User: The target is cytidylate kinase from Blautia.

Target sequence: MRHLVITIGCEYGAKGNAIGRKIAEDLNIKFYNRELVDEIIEEVGIPKEIMENCVIIGRSADYILKDSDKINLLRAFIYAPDDVRIHNIMESHNLTEKDAGILLLEKDKRYHKRHLALTGSNRGDRHNRNILIDSSYLGTEGTADYIEELVRRKFGSGEE

Starting binder: MTDAEKRALTLRKLKILLAILEKYDMPQAIIDMAKREIDRVENAGLTPKQNRQLLVGVLPAVFDRVAAHPDEGASEYQ

Structure prediction before any mutation:
Amino acid sequence: MRHLVITIGCEYGAKGNAIGRKIAEDLNIKFYNRELVDEIIEEVGIPKEIMENCVIIGRSADYILKDSDKINLLRAFIYAPDDVRIHNIMESHNLTEKDAGILLLEKDKRYHKRHLALTGSNRGDRHNRNILIDSSYLGTEGTADYIEELVRRKFGSGEE
Amino acid sequence: MTDAEKRALTLRKLKILLAILEKYDMPQAIIDMAKREIDRVENAGLTPKQNRQLLVGVLPAVFDRVAAHPDEGASEYQ
């Protein structure tokens, strides 16, 4: 049986962590939300014999795992409008709107630079994902439920 | 790959893993596990199967630690 792996990339402030956590809880699978996991996957790899059903929050796992024939992979990207992201950052960091905007710009700059270094193209971003979704449209819980339904449709009757 | 090449690759991956664990301040017990496995590869003539199993021994401990503490760490994704 192939393990289920859901990779979640996200814009800063789009609530990718909360969405990923809910998916992992609802499906009763592991949740890996630390940047060191990206580095391990990229530089070391994950042997098949230790692979588990999981959600991985990160920016490298989708790229590294995209061609694996050993897993059932769903590659999601979570985004949201800038004003929504700023508001979320204000609340989560207890910051003013100005300071949240500064932090967002810093994170966007770092993300853009890293994404370009890893993929070589901005256009390739949508082509490296199975789903891109605006988390503000359905909210955190609704977005997670939608991704879980996609999982069920793609892998739910799987006899592999 | 020859057996010698597989052994060298495993050792290289363990050393990279150790560097990552130290960079992210993982618990000393996990860091010490990686160090012990490196010492075993360097000091013992291991079979190719044994070399592959060393990485398998350390990685589950790392992933279990991460999964048990989802609020720790510097994930840039919120």

Reply: All structures and binding changes here come from computation, not laboratory measurement.

User: Is predicted binding better after A67K/E72Y/A74F, or not?

Reply: Not. It's far worse. Binder position 67 trades packing on target Tyr32 for a salt bridge with Glu52. The new loop aromatics find partners: Tyr72 meets target Tyr32, Leu36 and Val37, and Phe74 meets Phe31. But the binder shifts, and its Val56 leaves target Pro47 and Ile50, so the new contacts may come at the expense of the original fit.

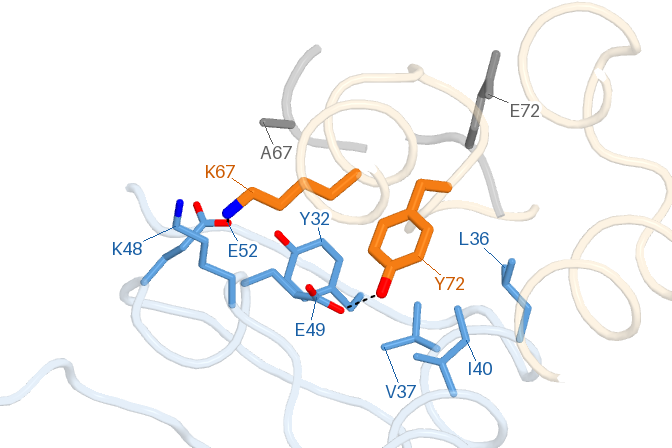
E72Y and A67K near target Tyr32, Leu36 and Glu52, with the old binder laid onto the new pose (old side chains gray, new orange, target blue). These views use one predicted model apiece and draw its polar contacts as dashes; the text follows the consensus of the predictions, so the two can differ.

User: Tell me what F63I/Y77F does to predicted affinity.

Reply: Lowers it sharply, leaving no reliable pose. In the parent, binder Phe63 in helix 3 packs against target Tyr32, Val37, Ile46 and Ile50, a span isoleucine may not cover. Binder Tyr77 hydrogen-bonds to target Arg59, and phenylalanine lacks its hydroxyl.

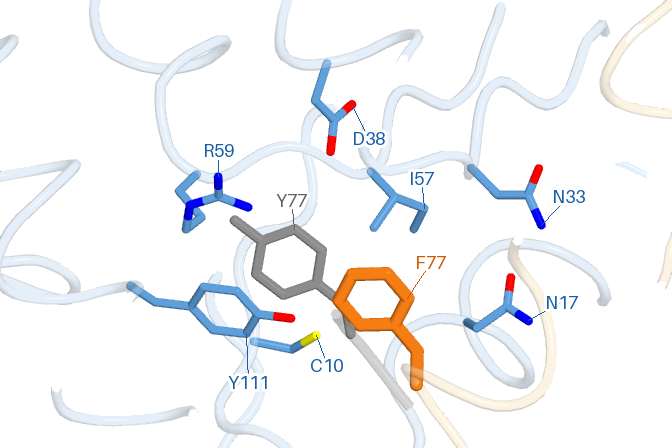
Y77F near target Cys10, Ile57 and Arg59.

User: Describe the change in predicted affinity from L59F/E76M.

Reply: It falls steeply, and the binder's placement becomes uncertain. Its Leu59 rests on target Pro47 and Ile50, where a ring may be too bulky. Methionine also cannot keep the salt bridge from binder Glu76 to target Arg110.

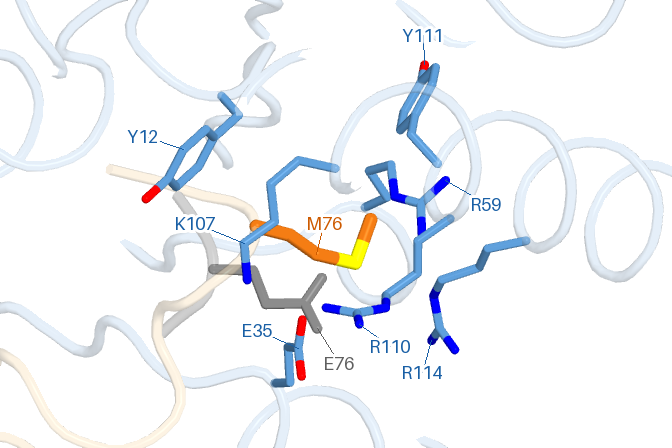
E76M near target Glu35 and Arg110.

User: Where does F63Y/P70F stand relative to the parent?

Reply: Far behind in predicted binding, with no trustworthy pose. Tyrosine brings a polar hydroxyl to binder Phe63's greasy site. Binder Pro70 lies against target Phe31, with a backbone hydrogen bond to Asn33, and replacing it may loosen that loop.

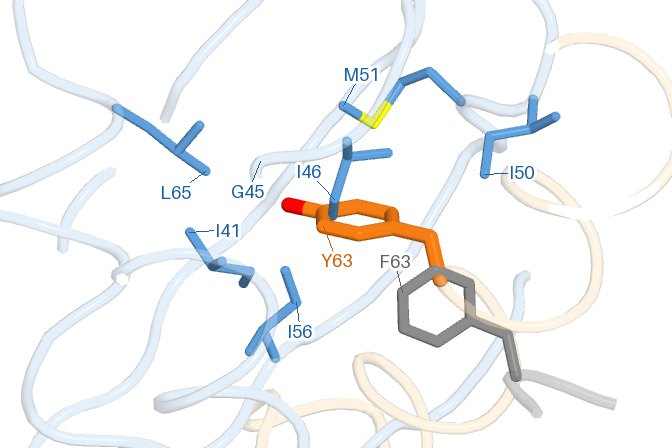
F63Y near target Ile46 and Ile50, with the variant laid onto the parent's pose.

User: Should I prioritize I20W/Y24N/M26V?

Reply: No, predicted binding drops heavily and no clear pose emerges. The parent's Ile20, Tyr24 and Met26, in and just after helix 1, cover the target helix at Glu35, Leu36, Glu39 and Ile40, with Tyr24 hydrogen-bonding to Glu39. Enlarging one side chain while shrinking the others probably spoils that match.

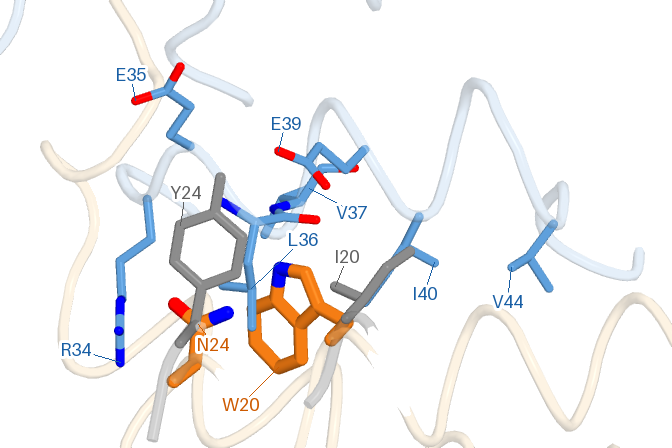
I20W and Y24N near target Leu36, Glu39 and Ile40, with the variant laid onto the parent's pose.

User: I'm worried L17F/F63Y/D71E might wreck binding. Should I be?

Reply: Yes, it is predicted to worsen greatly, with no dependable pose. Binder Leu17 touches target Ile40, and binder Asp71 pairs with target Arg21. Both replacements keep the chemistry but add size. F63Y appears again, which makes it a suspect, though it is never tested alone.

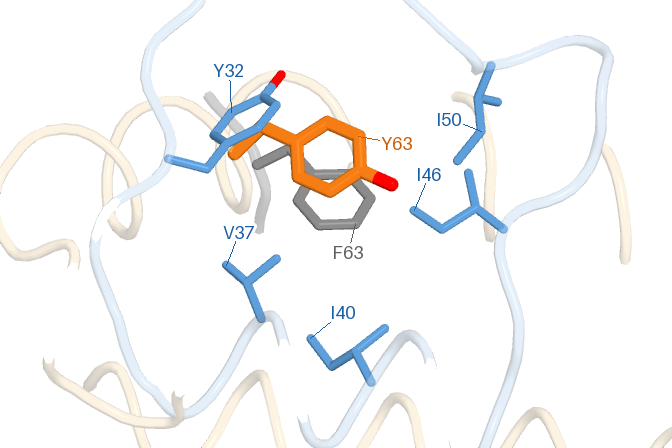
F63Y near target Tyr32, Val37 and Ile50, with the variant laid onto the parent's pose.

User: Is binding better after K13Y/L59Y/D71E?

Reply: No, the prediction is much worse, and the pose is unresolved. Binder Lys13 in helix 1 leans on target Val44, while binder Leu59 meets Pro47 and Ile50. Rigid rings may fit these spots poorly, and Glu71 may overreach target Arg21.

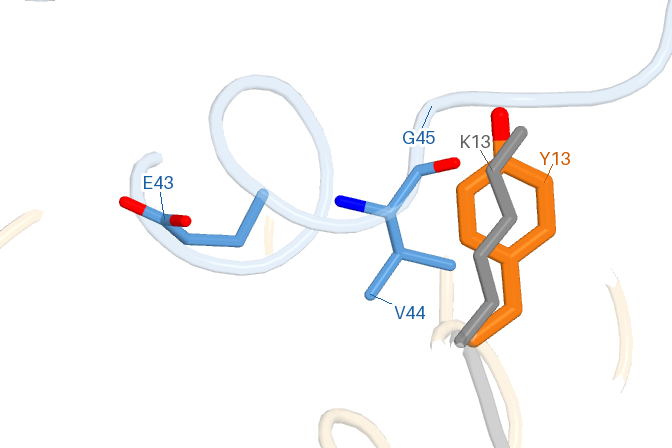
K13Y near target Glu43 and Val44, with the variant laid onto the parent's pose.

User: What does P70A/A74G do to affinity?

Reply: Lowers it greatly, by prediction. Binder Ala70 loses proline's packing on target Phe31 and the backbone bond to Asn33, while Gly74 only grazes Asn33. Binder Leu59 also leaves target Ile50. Both replacements add flexibility, which plausibly makes the loop harder to hold in place.

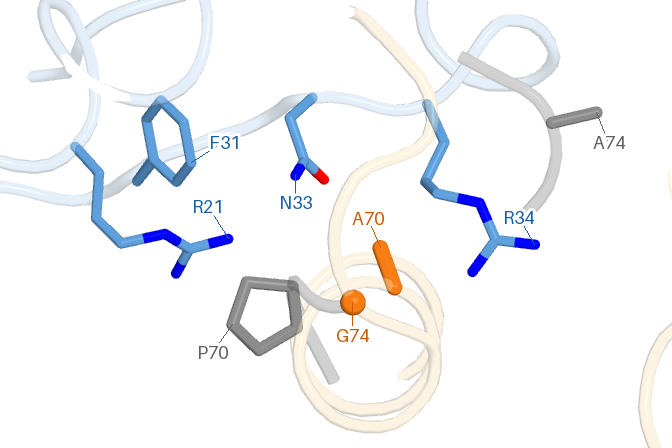
P70A and A74G near target Phe31 and Asn33.

User: How does predicted affinity change with L59P/F63V/E76D?

Reply: It plunges, and no convincing pose remains. Proline at binder position 59 probably distorts helix 3, and valine offers the target's hydrophobic patch much less surface than Phe63. Binder Asp76 keeps its charge but has less reach toward target Arg110.

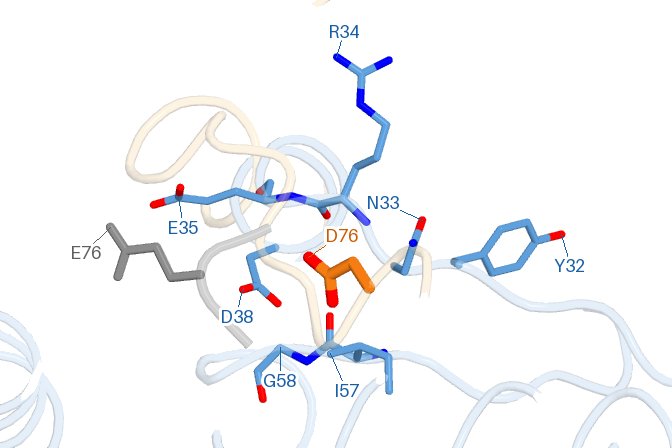
E76D near target Arg34 and Glu35, with the variant laid onto the parent's pose.

User: Where does D64S/A67L stand against the parent?

Reply: Behind it in predicted binding. Binder Ser64 removes a negative charge near target Glu52, and binder Leu67 still packs on target Tyr32. Yet the pose shifts, and binder Val56 and Leu59 both lose target Pro47. As with lysine earlier, a larger residue at 67 may displace helix 3.

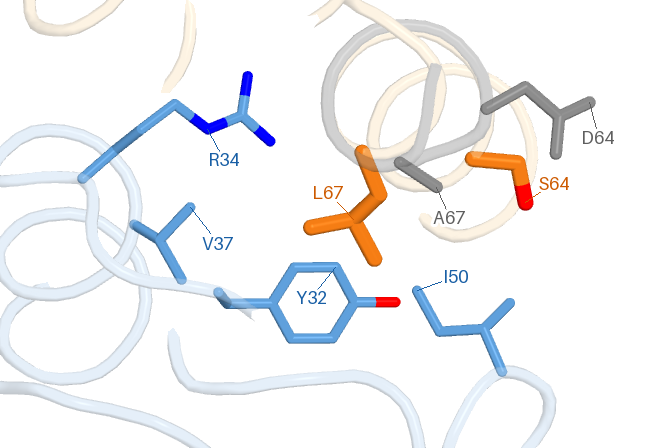
A67L and D64S near target Tyr32 and Ile50, with the old binder laid onto the new pose.

User: Is K13Y/E76N one to prioritize?

Reply: No, computed binding falls a long way, without a credible pose. The variant swaps the flexible binder lysine beside target Val44 for a ring and removes the charge that pairs with target Arg110. Their effects can't be separated.

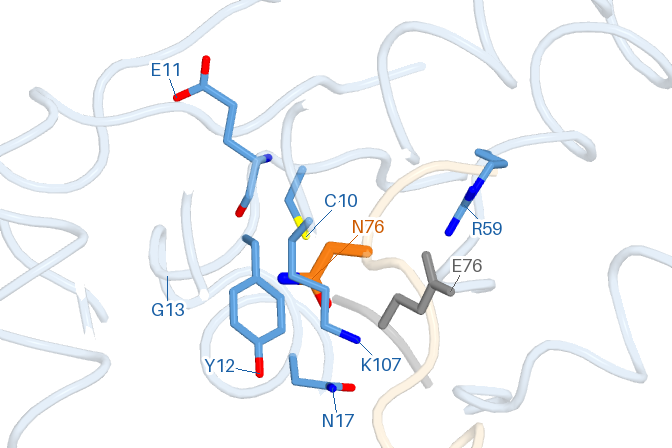
E76N near target Tyr12 and Arg59, with the variant laid onto the parent's pose.

User: Should I worry about L59R/E76L?

Reply: Yes, binding is expected to be far weaker, and the pose is again uncertain. Arginine puts a charge where binder Leu59 meets the nonpolar target Pro47 and Ile50, a likely mismatch. Binder Leu76 cannot form a salt bridge with target Arg110.

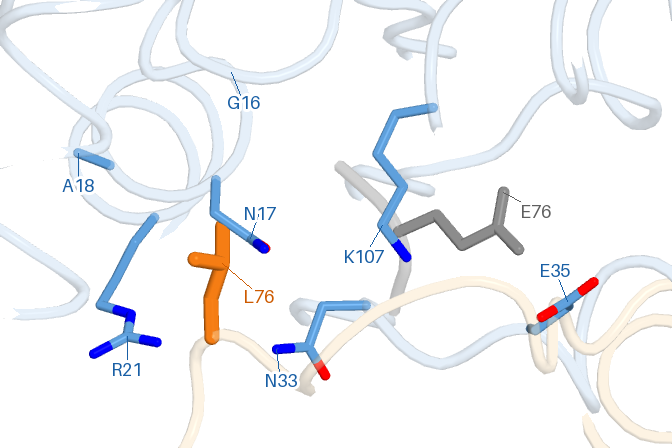
E76L near target Asn33 and Glu35, with the variant laid onto the parent's pose.

User: Is predicted binding better after M26I/Y77P, or not?

Reply: Not better; about unchanged, so the starting design stays the parent. Binder Ile26 keeps the hydrophobic contact with target Leu36. Binder Pro77 gives up tyrosine's packing on target Cys10, Ile57 and Gly58 and its bond to Arg59. Those tail contacts seem dispensable, which casts suspicion on F63I in the earlier F63I/Y77F pair.

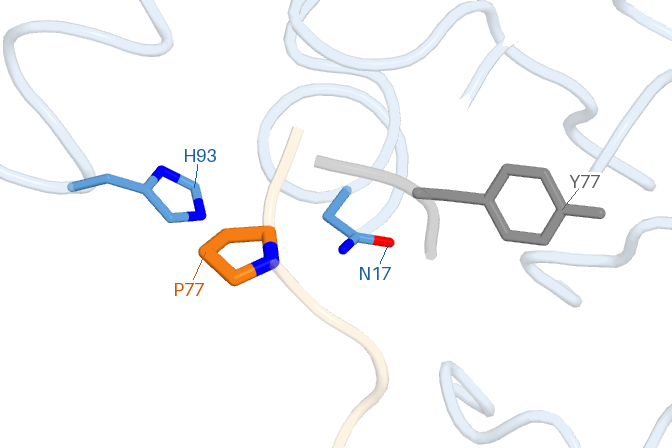
Y77P near target Asn17 and His93, with the old binder laid onto the new pose.

User: Tell me what E76A/Q78N does to affinity.

Reply: Raises it, by prediction, and this becomes the parent. Binder Ala76 loses the salt bridge to target Arg110 but escapes the like charge of Glu35, and its backbone hydrogen-bonds to Tyr111. Binder Asn78 makes backbone bonds with target Gly13 and Ala14, where glutamine bonded to Ala14, Lys15, Gly16 and Ser92. Relieved repulsion may help, but earlier variants that neutralized position 76 fared badly, perhaps through their other replacements. The salt bridge, at least, looks unnecessary.

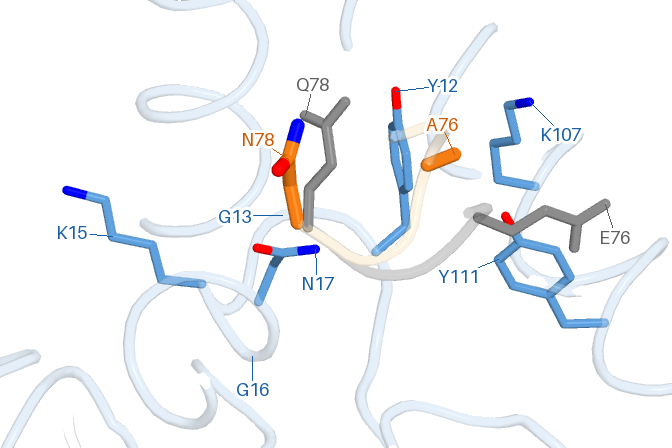
Q78N and E76A near target Gly13, Lys15 and Tyr111.

User: Describe the predicted change from R52H/P60R/N78Q.

Reply: Predicted affinity rises, and this step is carried forward too. Binder Arg52 had no stable contact, whereas His52 packs on target Pro47 and hydrogen-bonds to Glu49. Binder Arg60 keeps proline's contact with target Ile50 and adds a bond to the Glu49 backbone. Losing that proline may also steady helix 3. The restored binder Gln78 only brushes the target, so the helix replacements are the likelier contributors, though neither is isolated.

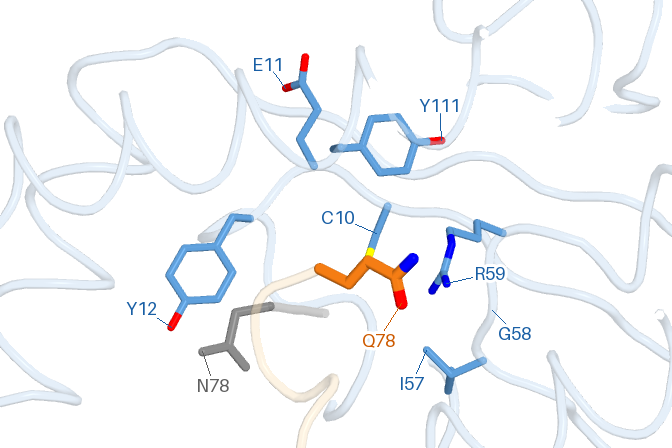
N78Q near target Cys10 and Tyr12, with the old binder laid onto the new pose.

User: Where does P70Y/E72Y/A76N stand relative to this parent?

Reply: Behind it, as modelled. The parent's Pro70 packs on target Arg21 and Phe31, with backbone bonds to Arg21 and Asn33, and its Glu72 now forms a salt bridge with target Arg34. Neither tyrosine keeps a lasting contact, and binder Val66 loses target Arg34 and Val37. A new hydrogen bond from binder Asn76 to target Glu35 apparently cannot compensate.

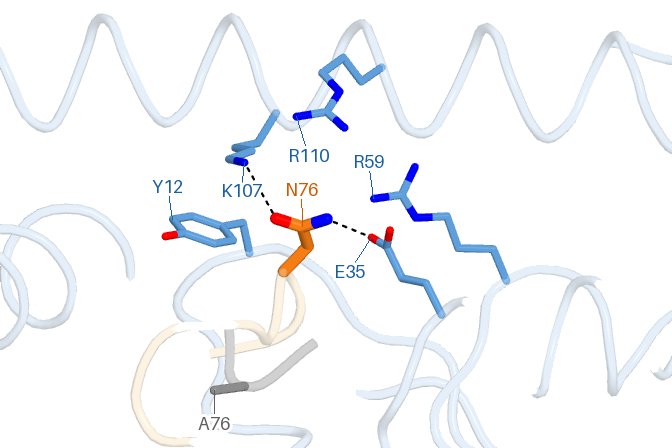
A76N near target Glu35 and Arg110, with the old binder laid onto the new pose.

User: Which design is best overall, and what does this target want?

Reply: The best carries R52H/P60R/E76A. It has a confidently modelled interface and is predicted to bind far better than the start.

Final binder: MTDAEKRALTLRKLKILLAILEKYDMPQAIIDMAKREIDRVENAGLTPKQNHQLLVGVLRAVFDRVAAHPDEGASAYQ

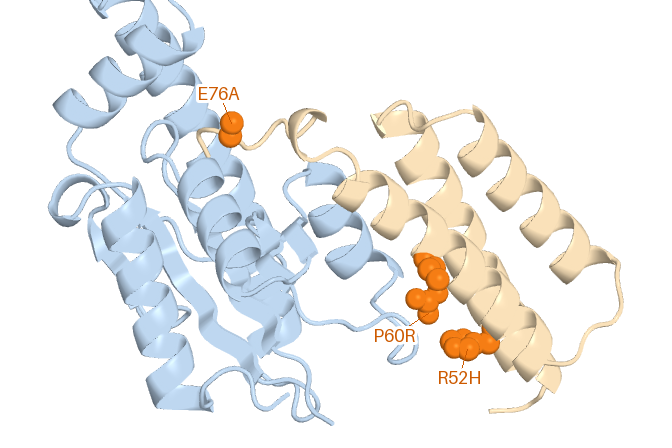
The whole final complex, target pale blue and binder pale orange, with side chains that differ from the start as orange spheres.

The predictions favor a hydrophobic center. Binder Phe63 spans target Tyr32, Val37, Ile40, Ile46 and Ile50, flanked by aliphatic Val56, Leu59 and Val66 and a small Ala67. From helix 1, binder Lys13, Ile16, Leu17, Ile20 and Tyr24 cover the target helix between Glu35 and Val44.

Around that center, they favor matched polar partners: binder Lys23 and Tyr24 for target Glu39, binder His52 and Arg60 for target Glu49, and binder Asp71 and Glu72 for target Arg21 and Arg34, next to a rigid Pro70. Binder position 26 accepts methionine or isoleucine, and the tail from 76 to 78 makes no steady contacts in the final model.

The predictions argue against replacing binder Leu59, Phe63 or Pro70, enlarging Ala67, or adding aromatics at 13 or 72. Every step changes several residues together, so these warnings rest on combinations rather than single replacements.